User: The target is a bacterial PilZ domain-containing protein. Where does this nanobody sit on it?

Target: MPQRNDHRHFYRMMVNAEVKLMINDPEAARVLDGVCRDLSASGMAVEVDEPLEMGTLIRVRLESPDASVAPLDATAKVMRCSQENEDCYQLGLAFLELN

Starting nanobody: QVQLVESGGGVVQPGRSLRLSCAASGSISRIFFMGWYRQAPGKQRELVASILVVFNLKNYADSVKGRFTISRDNSKNTMYLQMNSLKPEDTAVYYCYADEFLLLAGIGDDDGKYWGQGTQVTVSS

Co-folded model of the target and the binder:
């Protein structure tokens, strides 16, 4: 089998897709709308209009534009949150479980 | 574990067509990305065409755009590469490839990358 360090080759796809983040706050569950900017096997980068605390567990749902393809529905952990500008935050999410 | 089995390779004249198939089996519900790579003699393996599964988003190497079409049949868990207007430069071993989602708290037995054994495509007069 021909090989050249393919174990290190991870695909990151730049996308521009609406995503819903379901936050199970102990006091109130809520849904945050965001935009997925890139998607990889291990996670996604999502723009939102408010910060989330690192370590927060959230459920993410990303609908496919192709109706024959099931949506991505996953439990993810917030690994990074950085402010891009006023009311614009970029989240780095890591997948924990596919739902 | 995912198993990938390619078929459809062969020897054809320039300008003709071939259709490659890749049948996927095993724990296929976790597939994030699928594609076709090729490796010509003395060259590095290169990505030819791919599908990002959740978006059914397809990408092609510049050298094959307009000639090759990638597709999937989800009911049969099979991916296809339709290769039209074949050129001698397309001669290579073609490999089916799949990536699984990599879960943070998940399995640590491999990196979620799977390859078929390859199918030879030879384009010559």

Reply: It covers a site made of a helical stretch near the N-terminus, several strands and neighbouring loops. All structures and binding effects here come from computation, not experiment. Numbering is sequential along each chain, with no antibody scheme. Each mutant is built on and compared with the working design, the best nanobody so far.

User: Is binding worse or better with p.Leu57Thr in CDR2?

Reply: Neither; it is predicted to be unchanged. Leu57 has no lasting contact, and threonine reaches the target's Met13 without apparent benefit. Leucine stays.

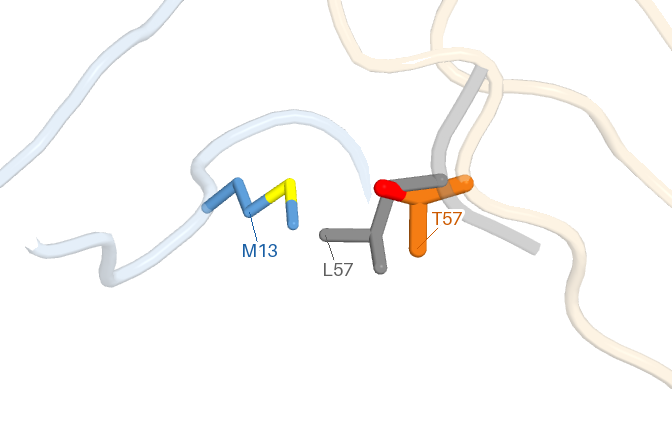
The p.Leu57Thr mutation beside target Met13, with the old side chain gray, the new one orange and target residues blue. Each close-up shows one of several predicted models, with close polar atoms joined by dashes; a bond that most other predictions lack is treated as absent in the text.

User: Would p.Asp99Glu in CDR3 bind less well than the working design?

Reply: No, it is predicted to bind better. Aspartate only grazes the target's Tyr11, whereas glutamate rests against its Ala41. The charge is the same, so the extra methylene's reach probably helps. This becomes the working design.

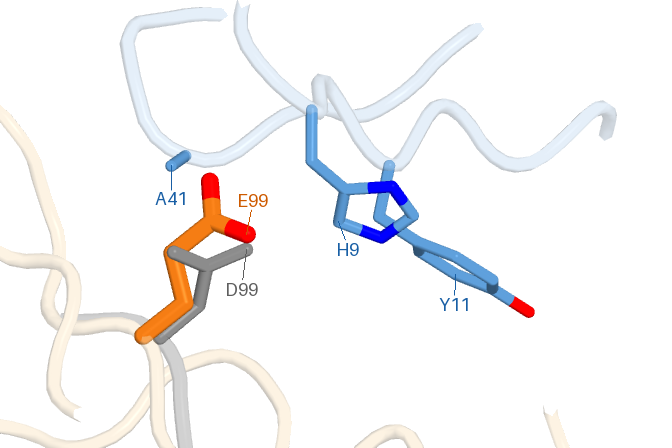
The p.Asp99Glu mutation with target His9, Tyr11 and Ala41.

User: Is binding lost with p.Asn56Asp and p.Asn59Tyr in CDR2 plus p.Leu103Thr in CDR3?

Reply: Yes, predicted binding declines sharply. Asn56 hydrogen-bonds to the target's Asp66, and aspartate puts two negative charges together instead. Tyr59 gains target Met1 and Pro2, while Thr103 meets the same target stretch as leucine, Phe95 to Leu98, with less nonpolar surface. Repulsion or thinner packing could be responsible.

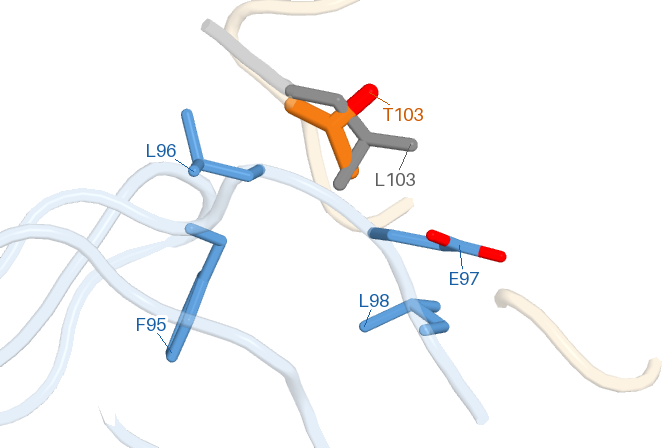
The p.Leu103Thr mutation with target Phe95, Leu96, Glu97 and Leu98.

User: Is the CDR1 mutant p.Phe32Asp a stronger binder?

Reply: No, it is predicted to be far weaker. Phe32 lies against the target's Tyr11, Leu39, Ser40 and Ala41. The mutant cannot be placed reliably, so its contacts are unknown, but a small charged group probably suits this largely nonpolar patch poorly.

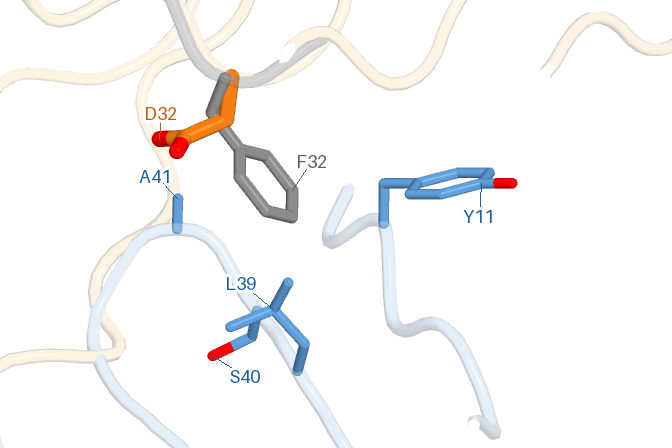
The p.Phe32Asp mutation, overlaid on the earlier pose, with target Tyr11, Leu39, Ser40 and Ala41.

User: Is binding worse or better with p.Glu100Leu, p.Ile107Arg and p.Asp109Lys, all in CDR3?

Reply: Better, by prediction, and all three enter the working design. Their own contacts explain little: position 100 skims the target's Ala41 before and after, Arg107 newly brushes its Ser42 and Ala94, and position 109 stays clear. The loop becomes more positive and the nanobody repositions. Its Phe33 gains target His7 and Phe10, and its Tyr37 gains target Asp6, while Asn56 loses its hydrogen bond. No single mutation can take the credit.

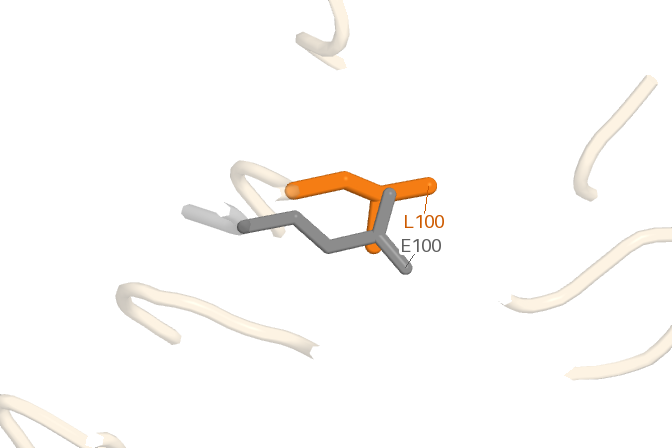
The p.Glu100Leu mutation, with no target residue close enough to be drawn.

User: Would p.Phe32Ala bind less well?

Reply: Yes, far less well in the prediction. Of the ring's contacts, alanine retains only a faint one with target Ala41, and the nanobody moves. Since alanine adds no charge, the missing bulk seems enough to do the damage.

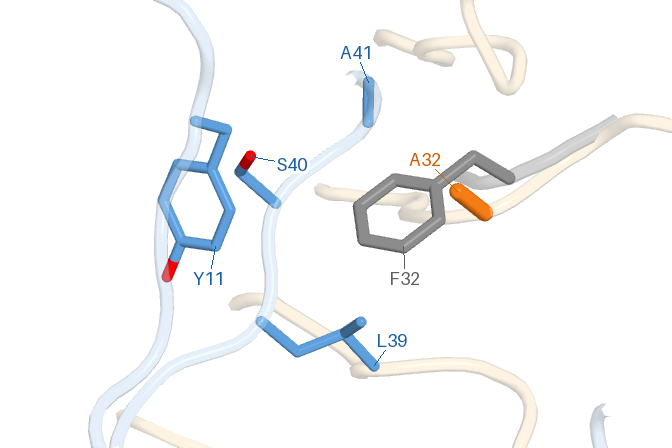
The p.Phe32Ala mutation with target Tyr11, Leu39, Ser40 and Ala41.

User: Is binding lost with p.Leu57Thr and p.Lys58Thr in CDR2 plus p.Lys113Ile in CDR3?

Reply: Yes, modelled binding declines. Leu57 now lies against the target's Phe10 and Pro65, and Lys58 grazes that phenylalanine; neither threonine holds a contact. Ile113 removes a positive charge near target Arg4 and meets Arg8, but any relief appears outweighed as the binder moves and its Phe33 leaves target His7 and Phe10.

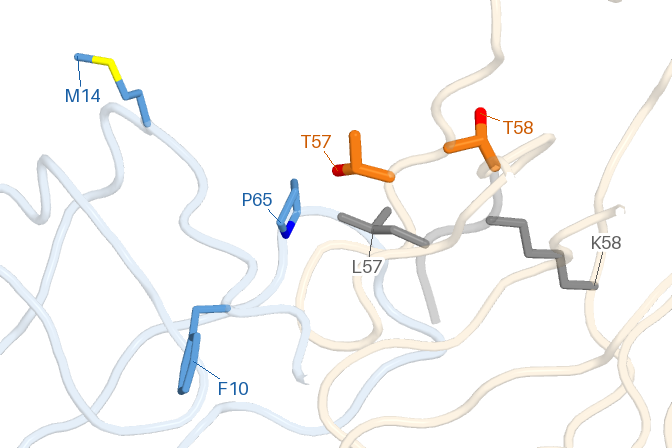
The p.Leu57Thr and p.Lys58Thr mutations with target Phe10, Met14 and Pro65.

User: Is a mutant with p.Phe32Leu and p.Phe33Gly in CDR1 and p.Val54Ser in CDR2 a stronger binder?

Reply: No, it is expected to be much weaker. Leu32 keeps the ring's partners, but Gly33 loses target His7 and nearly loses Phe10. Ser54 trades valine's contact with target Leu72 for a backbone hydrogen bond to Ser64. All three shed nonpolar bulk, a plausible shared cause.

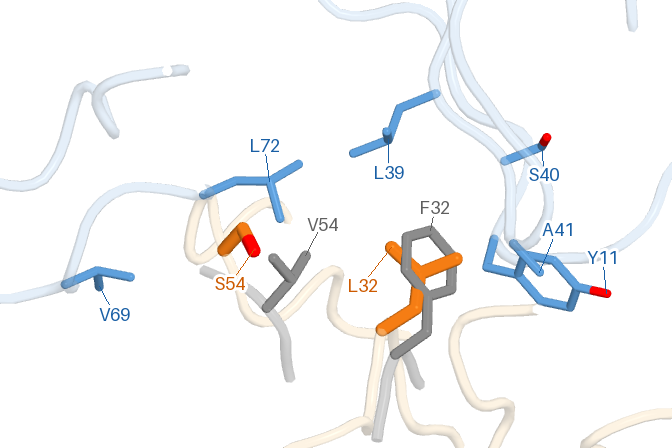
The p.Phe32Leu and p.Val54Ser mutations with target Tyr11, Leu39, Ser40, Ala41, Val69 and Leu72.

User: Is binding worse or better with p.Phe32Leu plus the CDR3 mutations p.Leu104Glu and p.Arg107Leu?

Reply: Far worse, as computed. Leu104 nestles against the target's Met79, Ala94 and Leu96 and forms a backbone hydrogen bond with its Phe95. Glutamate keeps only a glancing contact with that phenylalanine, suggesting that charge fits badly here. However, Leu32 also loses target Tyr11, and Leu107 drops arginine's light contacts.

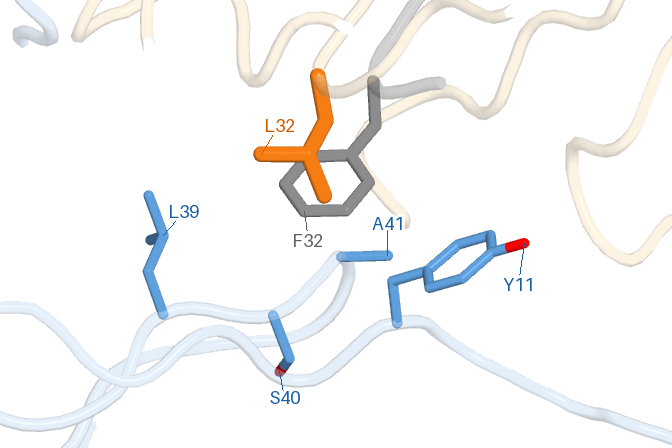
The p.Phe32Leu mutation with target Tyr11, Leu39, Ser40 and Ala41.

User: Would p.Glu99Arg bind less well?

Reply: Yes, less well, according to the model. In the working design, Glu99 hydrogen-bonds to the target's His7. Arginine still reaches target Ala41 but loses that bond, and the nanobody shifts. With aspartate also inferior earlier, both length and an acceptor group seem to matter.

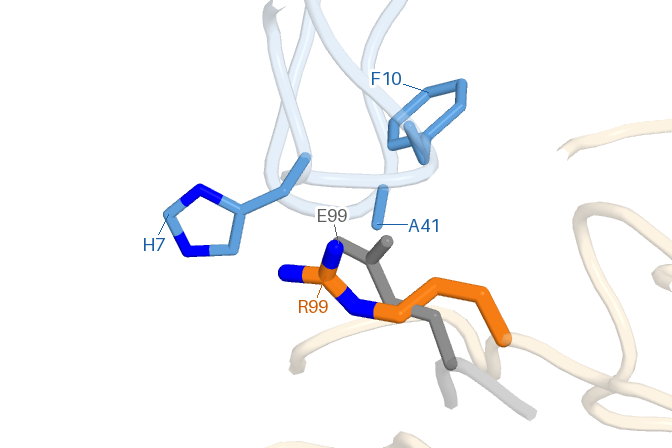
The p.Glu99Arg mutation with target His7, Phe10 and Ala41.

User: Is binding lost with p.Leu57Val?

Reply: No, it is predicted to be preserved. The shorter valine gives up target Phe10 and Pro65, so those leucine contacts seem dispensable. With nothing gained, the working design stands.

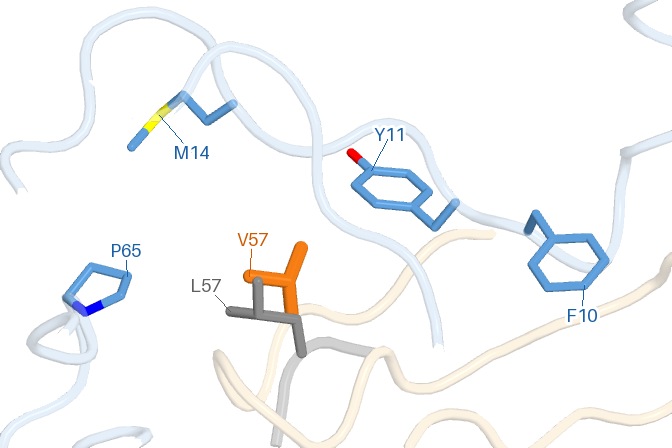
The p.Leu57Val mutation with target Phe10, Tyr11, Met14 and Pro65.

User: Is a mutant combining p.Phe33Leu, p.Asn59Gly and p.Glu99Thr a stronger binder?

Reply: No, it is modelled as weaker. Leu33 loses the target's His7 and only skims its Phe10, Gly59 loses Phe10, and Thr99 loses both the His7 hydrogen bond and Ala41. Together they probably loosen the hold on the target's N-terminal helix.

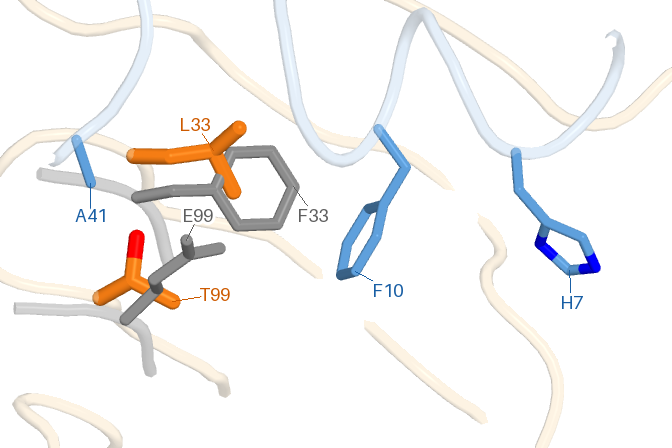
The p.Phe33Leu and p.Glu99Thr mutations with target His7, Phe10 and Ala41.

User: Is binding worse or better with p.Leu57Phe?

Reply: Worse, the prediction says. The ring keeps target Pro65 but not Phe10, and the displaced binder loses its Phe33 and Tyr37 contacts with the target's N-terminal region. Since valine is tolerated, the trouble is probably excess bulk.

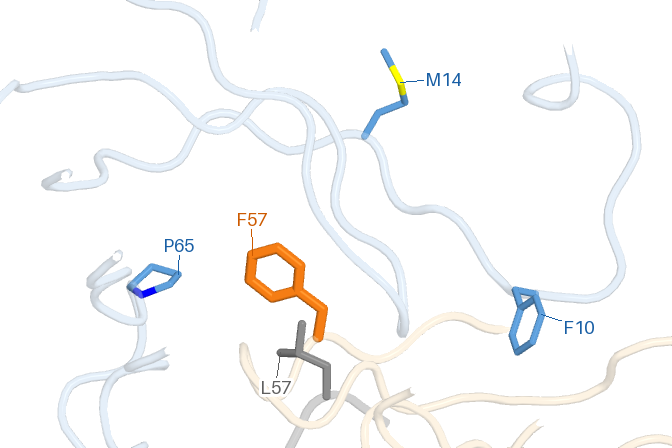
The p.Leu57Phe mutation with target Phe10, Met14 and Pro65.

User: Would p.Ser50Ala and p.Leu57Val in CDR2, with p.Phe101Ile in CDR3, bind less well?

Reply: Yes, predicted binding is far poorer. Phe101 spans the target's Ala41, Leu72, Phe95 and Leu98, while isoleucine reaches only the latter two. As the binder moves, position 50 swaps target Phe10 for Tyr11, and Val57 meets target Met13. Valine alone is neutral, so the lost ring is a likely cause, though Ala50 may contribute.

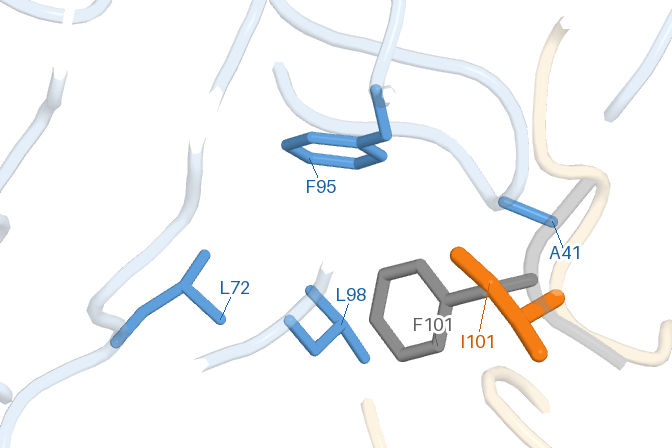
The p.Phe101Ile mutation with target Ala41, Leu72, Phe95 and Leu98.

User: Is binding lost with p.Phe32Leu plus p.Phe55Leu and p.Leu57Arg in CDR2?

Reply: Yes, computed binding declines. Phe55 lies among the target's Met14, Leu62, Glu63, Ser64, Pro65 and Leu72. In an altered pose, Leu55 keeps only Leu62 of these and adds target Val15 and Ala17. Arg57 trades leucine's packing for light contact with target Met14 to Asn16, and Leu32 misses target Tyr11. Leucine may cover these patches less well than a ring, though nothing here isolates that.

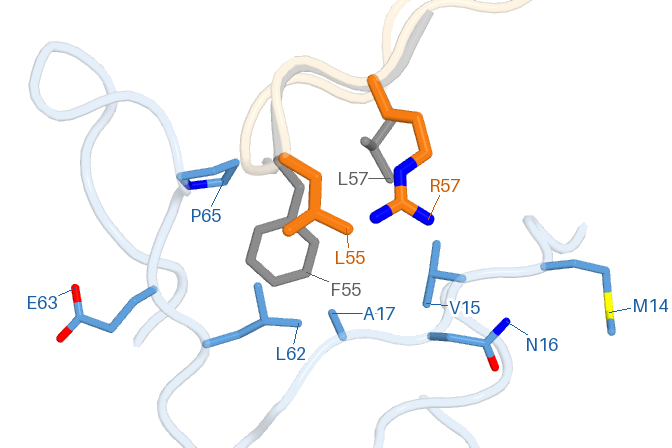
The p.Phe55Leu and p.Leu57Arg mutations, with the old binder overlaid on the new pose, near target Met14, Val15, Ala17, Leu62 and Pro65.

User: Is the CDR3 mutant with p.Glu99Arg, p.Leu103Lys and p.Leu104Lys a stronger binder?

Reply: No, it is predicted to be far weaker, and no dependable binding arrangement emerges. Arg99 is already unfavorable alone. The lysines probably add to that by bringing charge to where the leucines cover target Met79 and Ala94 to Leu98, a mostly hydrophobic surface.

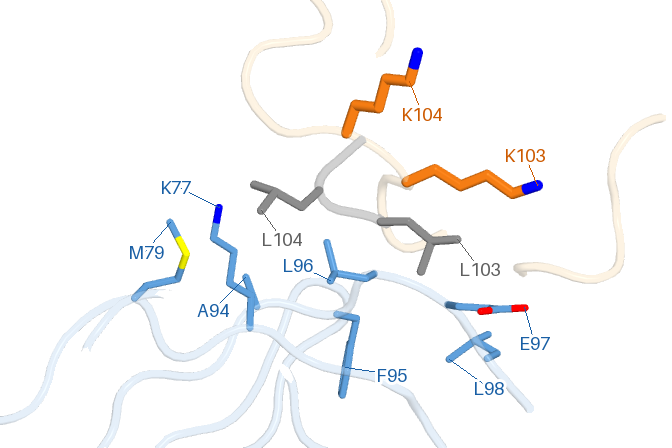
The p.Leu103Lys and p.Leu104Lys mutations, overlaid on the earlier pose, with target Lys77, Met79 and Ala94 to Leu98.

User: Is binding worse or better with p.Leu52Asn and p.Asn56Asp in CDR2 plus p.Leu102Ser in CDR3?

Reply: Much worse, by prediction. Ser102 keeps leucine's backbone hydrogen bond to target Ala41 and its contact with Ser42. Position 52 leaves target Phe10 for Met13, and Asp56 again sits near the target's Asp66, where asparagine now has no firm contact. The contacts point toward CDR2, without separating the causes.

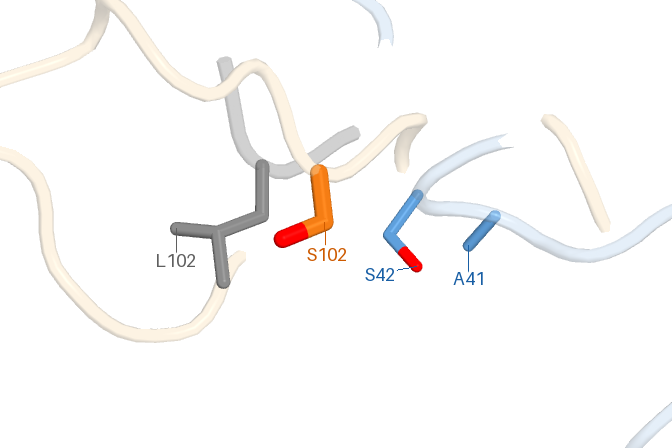
The p.Leu102Ser mutation with target Ala41 and Ser42.

User: Would p.Arg30Leu in CDR1, with p.Phe55Asn and p.Asn59Ile, bind less well?

Reply: Yes, it is expected to bind less well. Leu30 touches the target's Leu98 as arginine does, but Asn55 retains only target Pro65, and Ile59 loses target Phe10. The ring's lost packing is a plausible contributor.

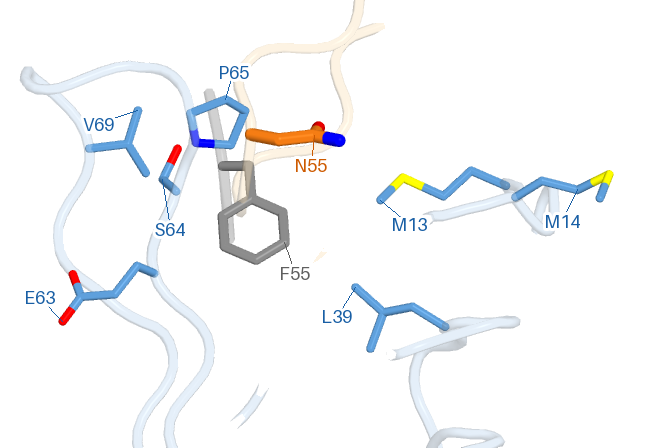
The p.Phe55Asn mutation with target Met14, Glu63, Ser64 and Pro65 among its neighbours.

User: Is binding lost with p.Phe55Ser?

Reply: Yes, predicted binding declines. Serine keeps target Met14 and Pro65 but loses Leu62, Glu63, Ser64 and Leu72. The binder's Asn56 regains its hydrogen bond to target Asp66, apparently too little compensation. This single mutation suggests that the large ring itself matters.

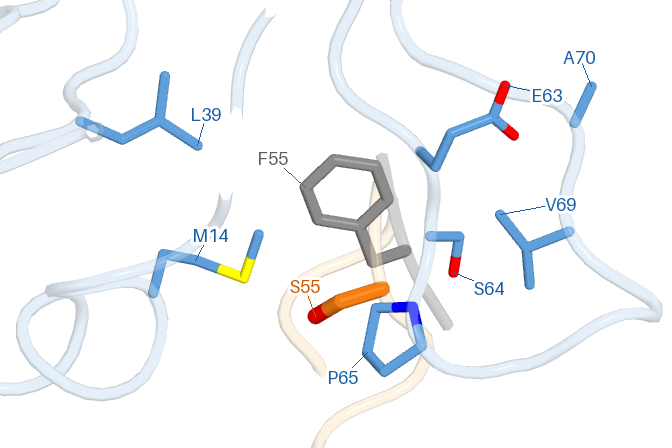
The p.Phe55Ser mutation with target Met14, Glu63, Ser64 and Pro65 among its neighbours.

User: Which design comes out best overall?

Reply: The one carrying p.Asp99Glu, p.Glu100Leu, p.Ile107Arg and p.Asp109Lys. It is predicted to bind far better than the starting nanobody, with a confidently modelled interface.

Its sequence is: QVQLVESGGGVVQPGRSLRLSCAASGSISRIFFMGWYRQAPGKQRELVASILVVFNLKNYADSVKGRFTISRDNSKNTMYLQMNSLKPEDTAVYYCYAELFLLLAGRGKDDGKYWGQGTQVTVSS

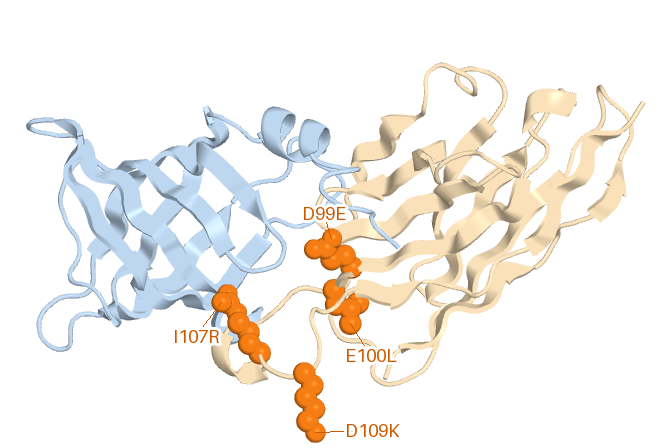
The whole final complex, with the target pale blue, the binder pale orange and side chains that differ from the start as orange spheres.

User: What does this target want from a binder?

Reply: The predictions favor large nonpolar side chains. The clearest cases are the binder's Phe32, over target Tyr11 and Leu39 to Ala41, and its Phe55, by target Leu62 to Pro65. Combined mutants also suggest keeping Phe33 against target His7 and Phe10, and Phe101, Leu103 and Leu104 around target Phe95, with the backbone hydrogen bonds from binder positions 102 and 104.

Binder position 99 does best with glutamate, which reaches target Ala41 and His7. Leu100, Arg107 and Lys109 are favored as a set, for reasons the contacts leave open, while position 57 accepts leucine or valine.

The predictions argue against shrinking the rings at binder positions 32 and 55, arginine at 99 and phenylalanine at 57. Less certainly, they disfavor charges at 103 and 104, and an acid at 56 facing the target's Asp66.